Mutating a minibinder against ClpS

The starting design was a helical minibinder of 66 residues, set against the ATP-dependent Clp protease adapter protein ClpS from Agrobacterium rubi. Every structure and binding outcome here is a prediction from a modeled interface, and none was measured.

Target: MSDDAVDLKPKLKTTPKLERPKLYKVILLNDDYTPREFVTIVLKSVFRMGEETGRRVMLIAHQMGSAVVVVCTRDIAETKAKEAIDLAKEAGYPLMFTTEPEE

Starting design: MSLPEFIKDLYKEALEMAKKGKSMKELYKKMTEKLKKYSGEVDSRLLIIALKIVIRAMKEAKKEQQ

In silico complex, binder last:
């Protein structure tokens, strides 16, 4: 594999562009069985949304099939997604959250 | 009053509300309000505790009606 020897940003290590930990999206998936009220409450409790924000995210998922809930580090995204899934499972609902890298 | 004792009291209240047909939203609001008064503020751990209380109370109330 050949390296392109062009150093497009060599000297500009003082640029404001920061090297960051890889971020992950937590994505709420729509389903036809989980009550909207429960979805909103999970968003408020696990993701600390206000009522208005939680309802908006829930409605986006309903209309578009999915919605981005939060963007954070991998460990936090996976932990919060699992907490939300486990609460839904305890309540008897198929509500699902997934995680994926932010591009 | 200790937090474990307070949570037991919250569960009893949530169960009574559920038996009276109160909604999950109503239970959650009441539990978070009471936890906020007890602790002064409610962080993520307390919000999740509130939701667990609500889920368990509603499941128990439904089981008793079967």
């Amino acid at each position: 594999m050949s390296d392109d020897a062009v150093d497009l940003k060599p000297k500009l290590k003082t640029t404001p562009k920061l090297e960051r930990p890889k971020l992950y999206k937590v994505i709420l998936l729509n389903d036809d069985y989980t009550p909207r009220e429960f979805v909103t409450i999970v968003l408020k409790s696990v993701f600390r949304m206000g009522e208005e924000t939680g309802r908006r995210v829930m409605l986006i998922a309903h209309q578009m099939g999915s919605a981005v809930v939060v963007v954070c580090t991998r460990d936090i995204a996976e932990t919060k997604a699992k907490e939300a899934i486990d609460l839904a499972k305890e309540a008897g609902y198929p509500l699902m959250f997934t995680t994926e890298p932010e591009e | 009053m200790s937090l474990p004792e307070f949570i037991k009291d919250l569960y009893k209240e949530a169960l009574e509300m559920a038996k009276k047909g109160k909604s999950m939203k109503e239970l959650y609001k009441k539990m978070t309000e009471k936890l906020k008064k007890y602790s002064g503020e409610v962080d993520s751990r307390l919000l999740i505790i509130a939701l667990k209380i609500v889920i368990r109370a509603m499941k128990e109330a439904k089981k008793e009606q079967q």

From the binder's second helix, Met24, Lys25 and Tyr28 lay along the target helix bearing Glu37, Phe38, Ile41 and Ser45. The binder's third helix spanned that helix and another, with Leu47, Ile48, Leu51, Lys52 and Ile55 providing the packing. Farther along, binder Arg56 and Lys59 made polar contacts with target Glu90. Each mutant was built from, and compared with, the best design up to that point, the parent sequence.

1. We began with p.Ile55Val and p.Arg56Tyr in the third helix. Ile55 had nestled among target Phe38, Leu87, Glu90 and Ala91, and Arg56 had formed a salt bridge with Glu90. Per the model, the pair probably lowered affinity sharply. No reliable pose emerged. A smaller side chain in the hydrophobic patch, the lost charge pair, or both could have been responsible.

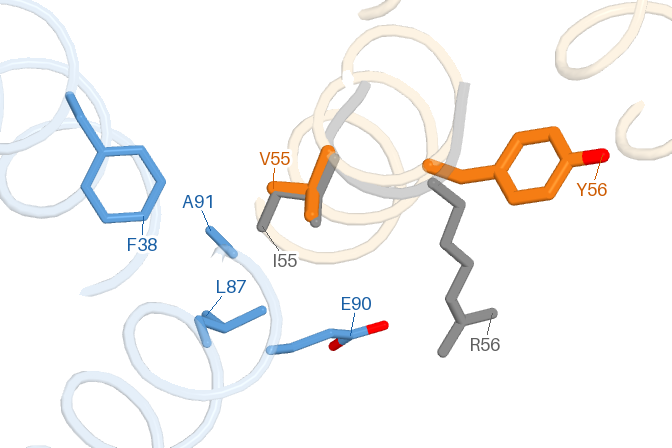
Mutations p.Ile55Val and p.Arg56Tyr by target Phe38, Leu87, Glu90 and Ala91, with old side chains gray, new ones orange and target residues blue. Each close-up shows one of several predicted models, with close polar atoms joined by dashes; a bond that most other predictions lack is treated as absent in the text.

2. Next, p.Leu51His replaced a leucine resting on target Ile41, Val42 and Ser45, while p.Arg56Phe replaced the partner of target Glu90. The predicted affinity was severely compromised. The model could not place this mutant with confidence. Polar histidine plausibly suited the greasy surface poorly, though the salt bridge was removed at the same time.

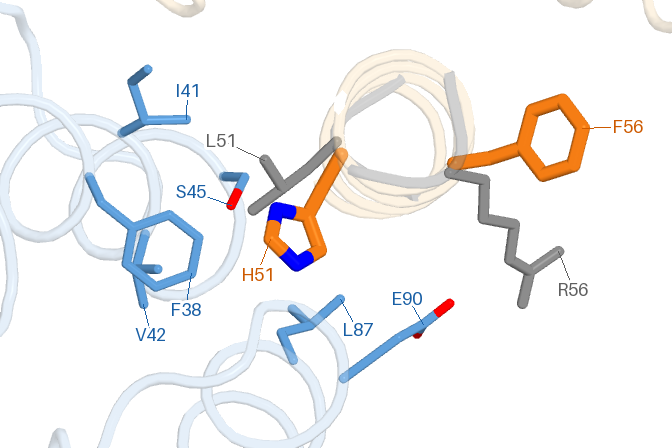
Mutations p.Leu51His and p.Arg56Phe, overlaid on the parent pose, near target Ile41, Val42, Ser45 and Glu90.

3. The mutation p.Ser44Asp changed a serine in the third helix that leaned on target Arg48. The modeled complex suggested that it tightened binding. Asp44 kept that contact and added a salt bridge to the arginine, while binder Tyr28 and the backbone of Leu47 gained hydrogen bonds to target Ser45. Pairing an acid with a nearby positive charge was the likely benefit. This mutant became the parent sequence.

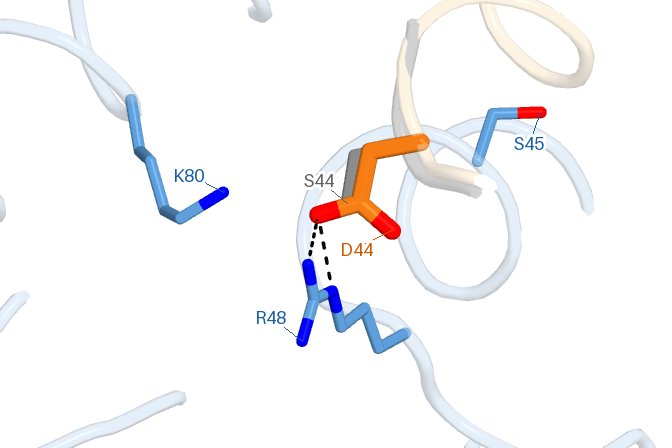
Mutation p.Ser44Asp with target Ser45, Arg48 and Lys80.

4. Then came p.Leu47Asn with p.Leu51Ser. Both leucines had touched target Ser45, and Leu51 also covered Ile41 and Val42. At first glance, the prediction was that binding suffered badly. No dependable complex was found. Small polar side chains presumably left too little nonpolar surface on this helix face, although their separate effects were unresolved.

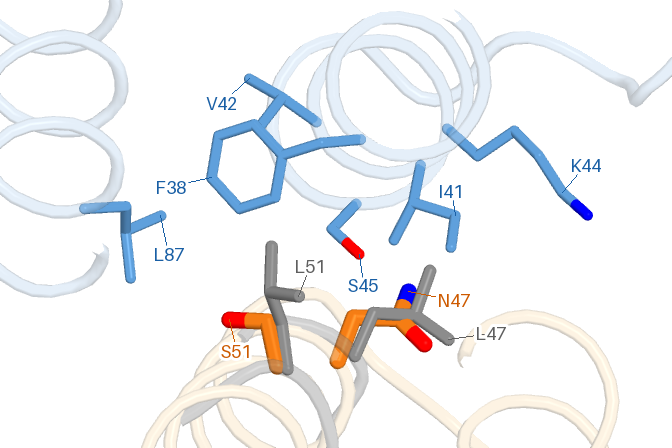
Mutations p.Leu47Asn and p.Leu51Ser, overlaid on the parent pose, near target Ile41, Val42 and Ser45.

5. The mutations p.Lys29Asn, in the second helix, and p.Val42Ile, in the following loop, changed residues with no steady hold on the target. According to the model, they probably boosted affinity. Asn29 only grazed target Lys44, and Ile42 only grazed target Arg48. Such faint contacts did not explain the gain or show which mutation mattered. Both were carried forward.

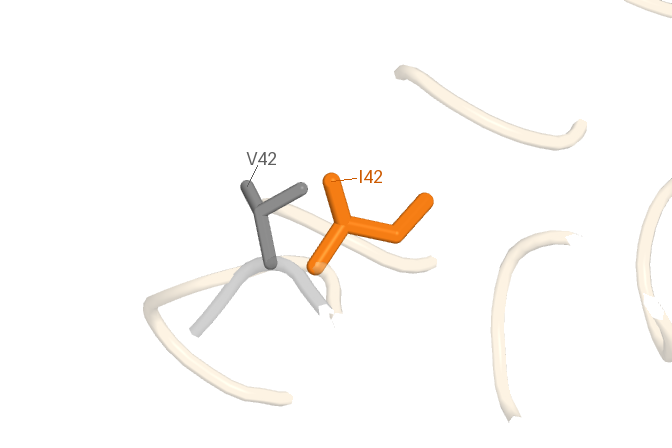
Mutation p.Val42Ile, with no target residue near enough to draw.

6. We then saw p.Asp44Gln with p.Leu51Tyr. Asp44 by now bridged to both Arg48 and Lys80 of the target, and Leu51 still sat on Ile41, Val42 and Ser45. Computed affinity was heavily compromised. The binder had no trustworthy placement. Glutamine gave up the negative charge and tyrosine added bulk, and either might have done the damage.

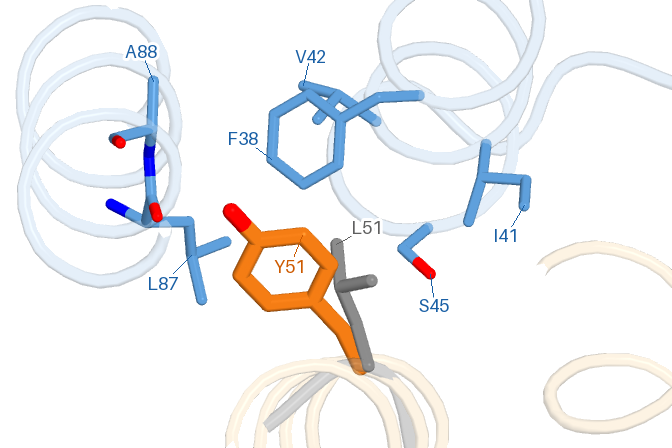
Mutation p.Leu51Tyr, overlaid on the parent pose, among target Phe38, Ile41, Val42, Ser45 and Leu87.

7. Here p.Leu51Tyr stood alone, replacing the same leucine over target Ile41, Val42 and Ser45. The modeling suggested much looser binding than the parent sequence had. Again no convincing pose appeared, so tyrosine was sufficient for that result. Together with the histidine and serine mutants, this suggested a site fitted to a medium-sized aliphatic side chain.

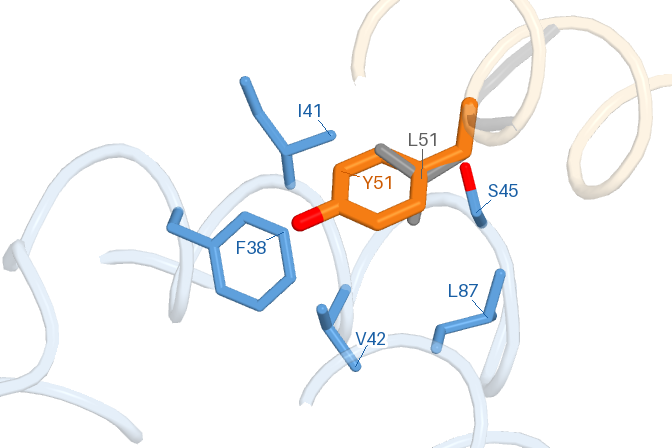
Mutation p.Leu51Tyr, overlaid on the parent pose, beside target Ile41, Val42, Ser45 and Leu87.

8. In the second helix, p.Tyr28Leu replaced a tyrosine that lay against target Ile41 and Ser45 and hydrogen-bonded to the latter. The quick reading of the prediction was that it hurt binding greatly. The model settled on no clear arrangement. Hydrophobicity alone was apparently insufficient, perhaps because leucine lacked the ring's reach and flat surface.

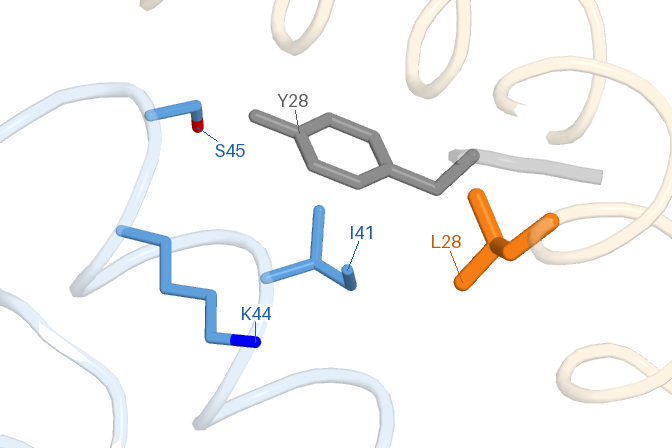
Mutation p.Tyr28Leu with target Ile41, Lys44 and Ser45.

9. Nearby, p.Lys25Met replaced a lysine that touched target Glu37, hydrogen-bonded to it through the backbone, and formed a salt bridge with Glu51. Per the model, it probably raised affinity. Met25 kept the backbone bond and spread across target Glu37, Thr40, Ile41, Lys44 and Glu51, while binder Tyr28 gained contact with Lys44. Broader packing seemingly outweighed losing the salt bridge, the hydrogen bonds to Ser45 and Asp44's packing on Arg48. The methionine joined the parent sequence.

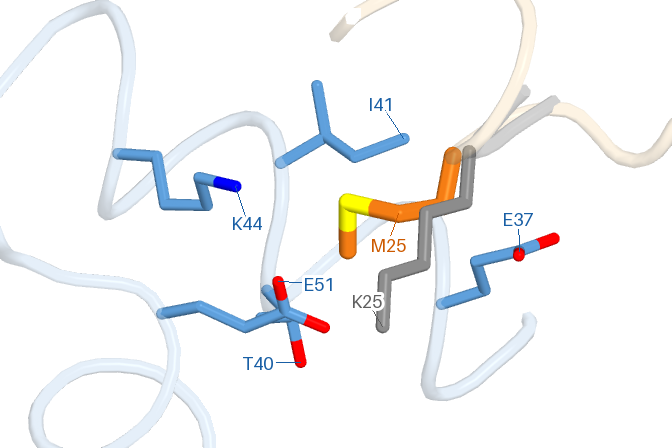
Mutation p.Lys25Met with target Glu37, Thr40, Ile41, Lys44 and Glu51.

10. The following mutant combined p.Tyr28Leu and p.Ile55Leu. Tyr28 had covered target Ile41, Lys44 and Ser45, and Ile55 had met Phe38, Leu87, Glu90 and Ala91. Predicted affinity fell into a far poorer class. No credible pose was obtained. Since p.Tyr28Leu had done this unaided earlier, we learned little about leucine at position 55.

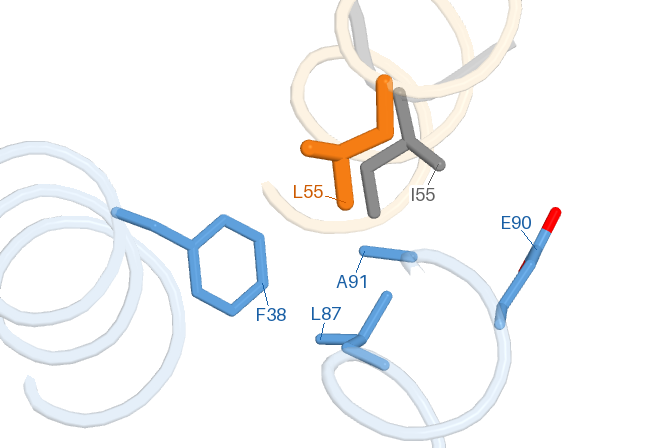
Mutation p.Ile55Leu, overlaid on the parent pose, near target Phe38, Leu87, Glu90 and Ala91.

11. The mutation p.Ile48Val shortened a third-helix residue that contacted target Ser45, Val46, Glu83 and Leu87. The modeled complex suggested essentially no change in binding. Val48 lost Ser45 but kept the rest, and binder Asp44 regained its packing on target Arg48. A smaller branched side chain evidently covered enough of this patch. The parent sequence kept isoleucine.

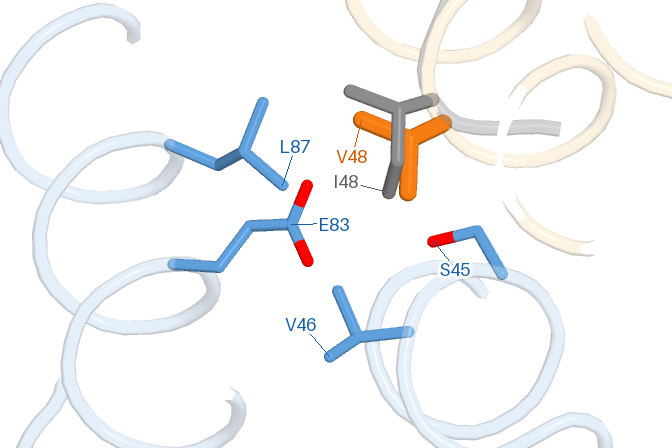
Mutation p.Ile48Val with target Ser45, Val46, Glu83 and Leu87.

12. With p.Tyr38His, the change fell on a second-helix residue that had no lasting target contact. In brief, it was predicted to be about neutral for binding. Histidine also stayed clear of the target, which probably explained the indifference. It was not retained.

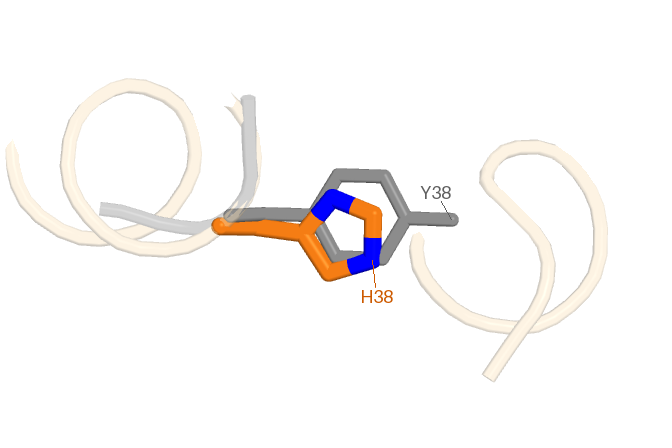
Mutation p.Tyr38His, with no target residue within drawing range.

13. Next were p.Tyr28Glu and p.Lys52Met. Tyr28 had rested on target Ile41, Lys44 and Ser45, and Lys52 on target Leu87. By the model's estimate, the pair probably cut affinity steeply. Glu28 still touched Ile41, formed a salt bridge with Lys44 and hydrogen-bonded to Ser45. Met52 shifted to Glu90, and binder Met24 lost its packing on Glu37. The new polar contacts may have been a poor substitute for the ring, but Met52 could also have contributed.

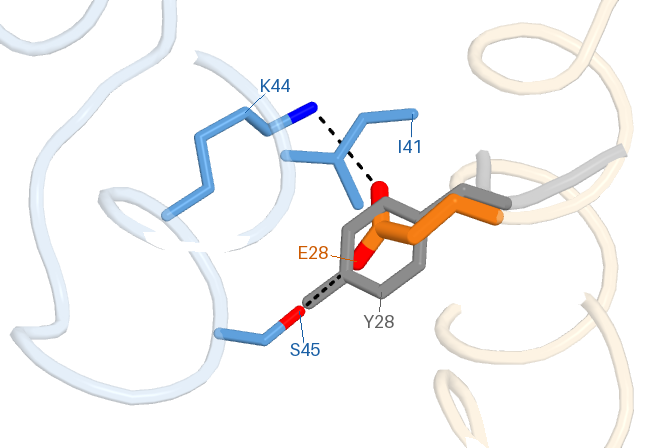
Mutation p.Tyr28Glu with target Ile41, Lys44 and Ser45.

14. The mutation p.Glu41Lys reversed a charge in the binder's loop, at a position without steady target contact. The computed affinity class was unaltered. Lysine found no partner either, so the charge there seemed to matter little. The parent sequence stood.

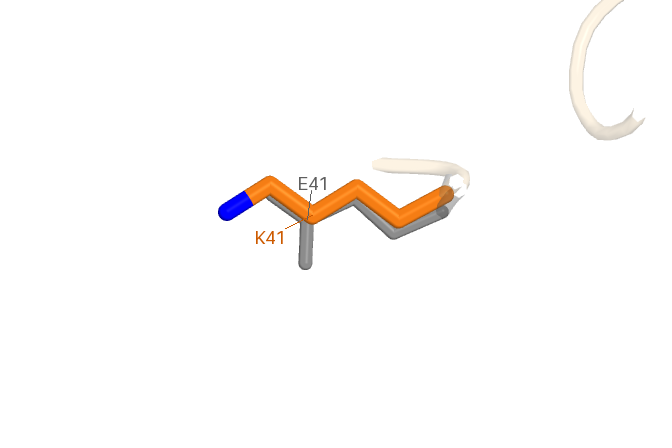
Mutation p.Glu41Lys, with no target residue close enough to show.

15. In the same loop, p.Asp43Thr replaced an aspartate that just brushed target Arg48. The modeled complex indicated about the same binding as before. Threonine brushed the arginine too. Unlike its neighbor at position 44, this residue apparently gained little from being acidic. The mutation was not kept.

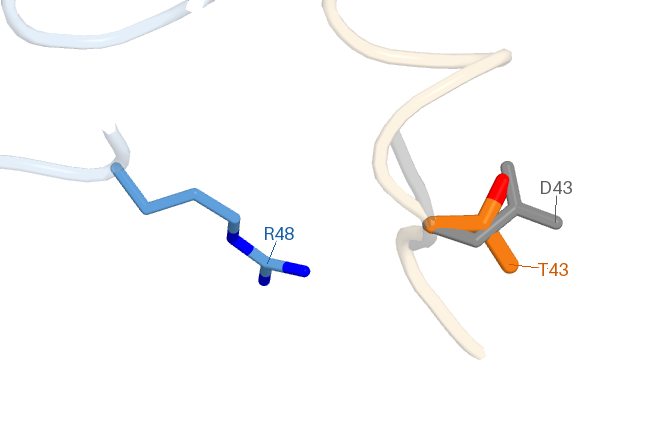
Mutation p.Asp43Thr beside target Arg48.

16. Then p.Asp43Gly changed that lightly touching residue again, and p.Ile55Phe replaced the isoleucine among target Phe38, Leu87, Glu90 and Ala91. The short verdict was a large predicted loss of binding. Gly43 made no steady contact. Phe55 kept Phe38 and Ala91 and reached Ile41, but left Leu87 and Glu90. Binder Tyr28 also lost target Ser45, and Asp44 lost its bridge to target Lys80. The larger ring may have displaced the binder, though a more flexible loop could have played a part.

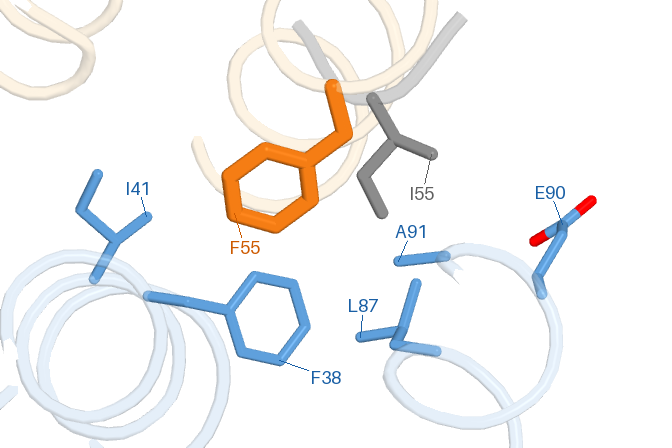
Mutation p.Ile55Phe with target Phe38, Ile41, Leu87, Glu90 and Ala91.

17. The mutations p.Tyr28Arg and p.Leu47Val replaced the ring over target Ile41, Lys44 and Ser45 and a leucine against target Ser45 and Arg48. Per the model, affinity probably dropped a long way. Arg28 hydrogen-bonded to Ser45 but left Ile41 and set its positive charge beside Lys44. Val47 kept the leucine's partners. Binder Arg56 gained packing on target Glu90, yet Met24, Ile48 and Leu51 lost target Glu37, Leu87 and Val42, respectively. Loss of the ring, compounded by repulsion, was a plausible cause, although valine's share was unknown.

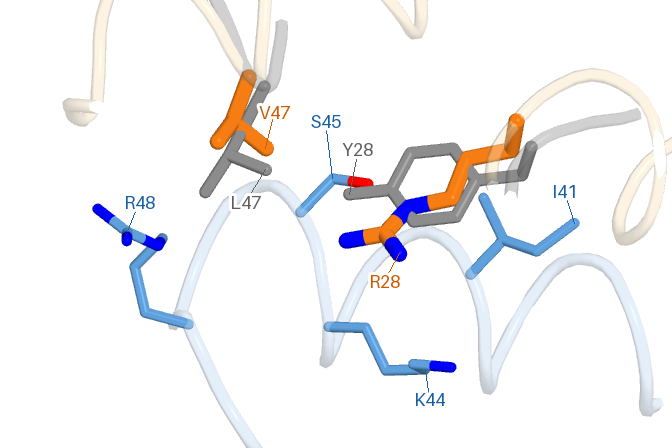
Mutations p.Tyr28Arg and p.Leu47Val with target Ile41, Lys44, Ser45 and Arg48.

18. The pair p.Met24Ile and p.Arg56Leu replaced a methionine lying across target Glu37, Phe38 and Ile41 and the arginine bridged to target Glu90. Predicted affinity was compromised, plainly but not drastically. Ile24 touched only Ile41, Leu56 had no steady partner, and binder Met25 lost its backbone bond to Glu37. Hydrogen bonds from binder Tyr28 and Leu47 to target Ser45 returned, but apparently could not offset the losses at both ends of the interface.

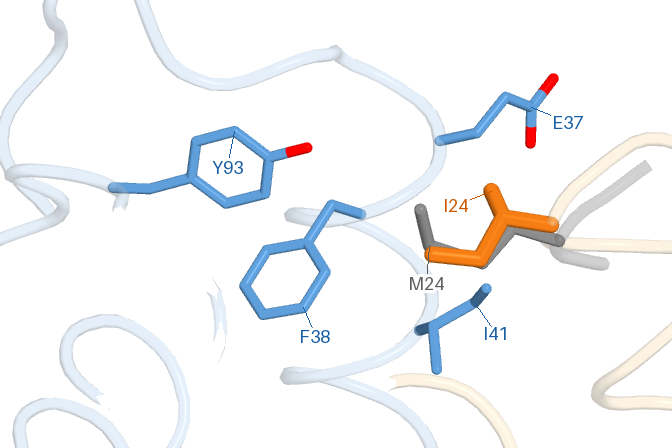
Mutation p.Met24Ile with target Glu37, Phe38, Ile41 and Tyr93.

The best design overall was the ninth mutant, carrying p.Lys25Met, p.Lys29Asn, p.Val42Ile and p.Ser44Asp. It was predicted to bind far better than the starting design. Its confidently modeled interface also included hydrogen bonds from binder Ser23 to target Glu37 and from Asn29 to target Lys44.

Final design: MSLPEFIKDLYKEALEMAKKGKSMMELYNKMTEKLKKYSGEIDDRLLIIALKIVIRAMKEAKKEQQ

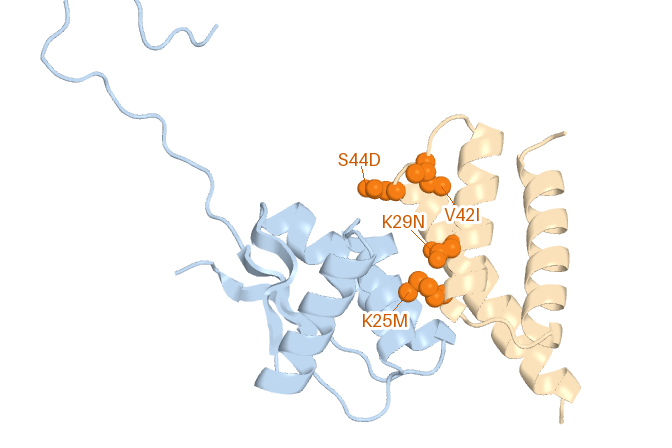
The whole final complex, with the target pale blue, the binder pale orange and side chains that differ from the start as orange spheres.

What, then, did ClpS want from a binder? The predictions favored leucine at binder position 51, over target Ile41 and Val42, and tyrosine at 28, across target Ile41, Lys44 and Ser45. They preferred methionine to lysine at 25, along the same target helix, and an acid at 44, facing target Arg48 and Lys80. With less certainty, because these changed only in pairs, they supported keeping Met24, Leu47, Lys52, Ile55 and Arg56, along with the new Asn29 and Ile42. Position 48 accepted valine or isoleucine, and 38, 41 and 43 each tolerated a substitution. The models argued against polar or aromatic residues at 51 and against trading the ring at 28 for leucine or a charge, and more tentatively against extra bulk at 55 or giving up the salt bridge to target Glu90.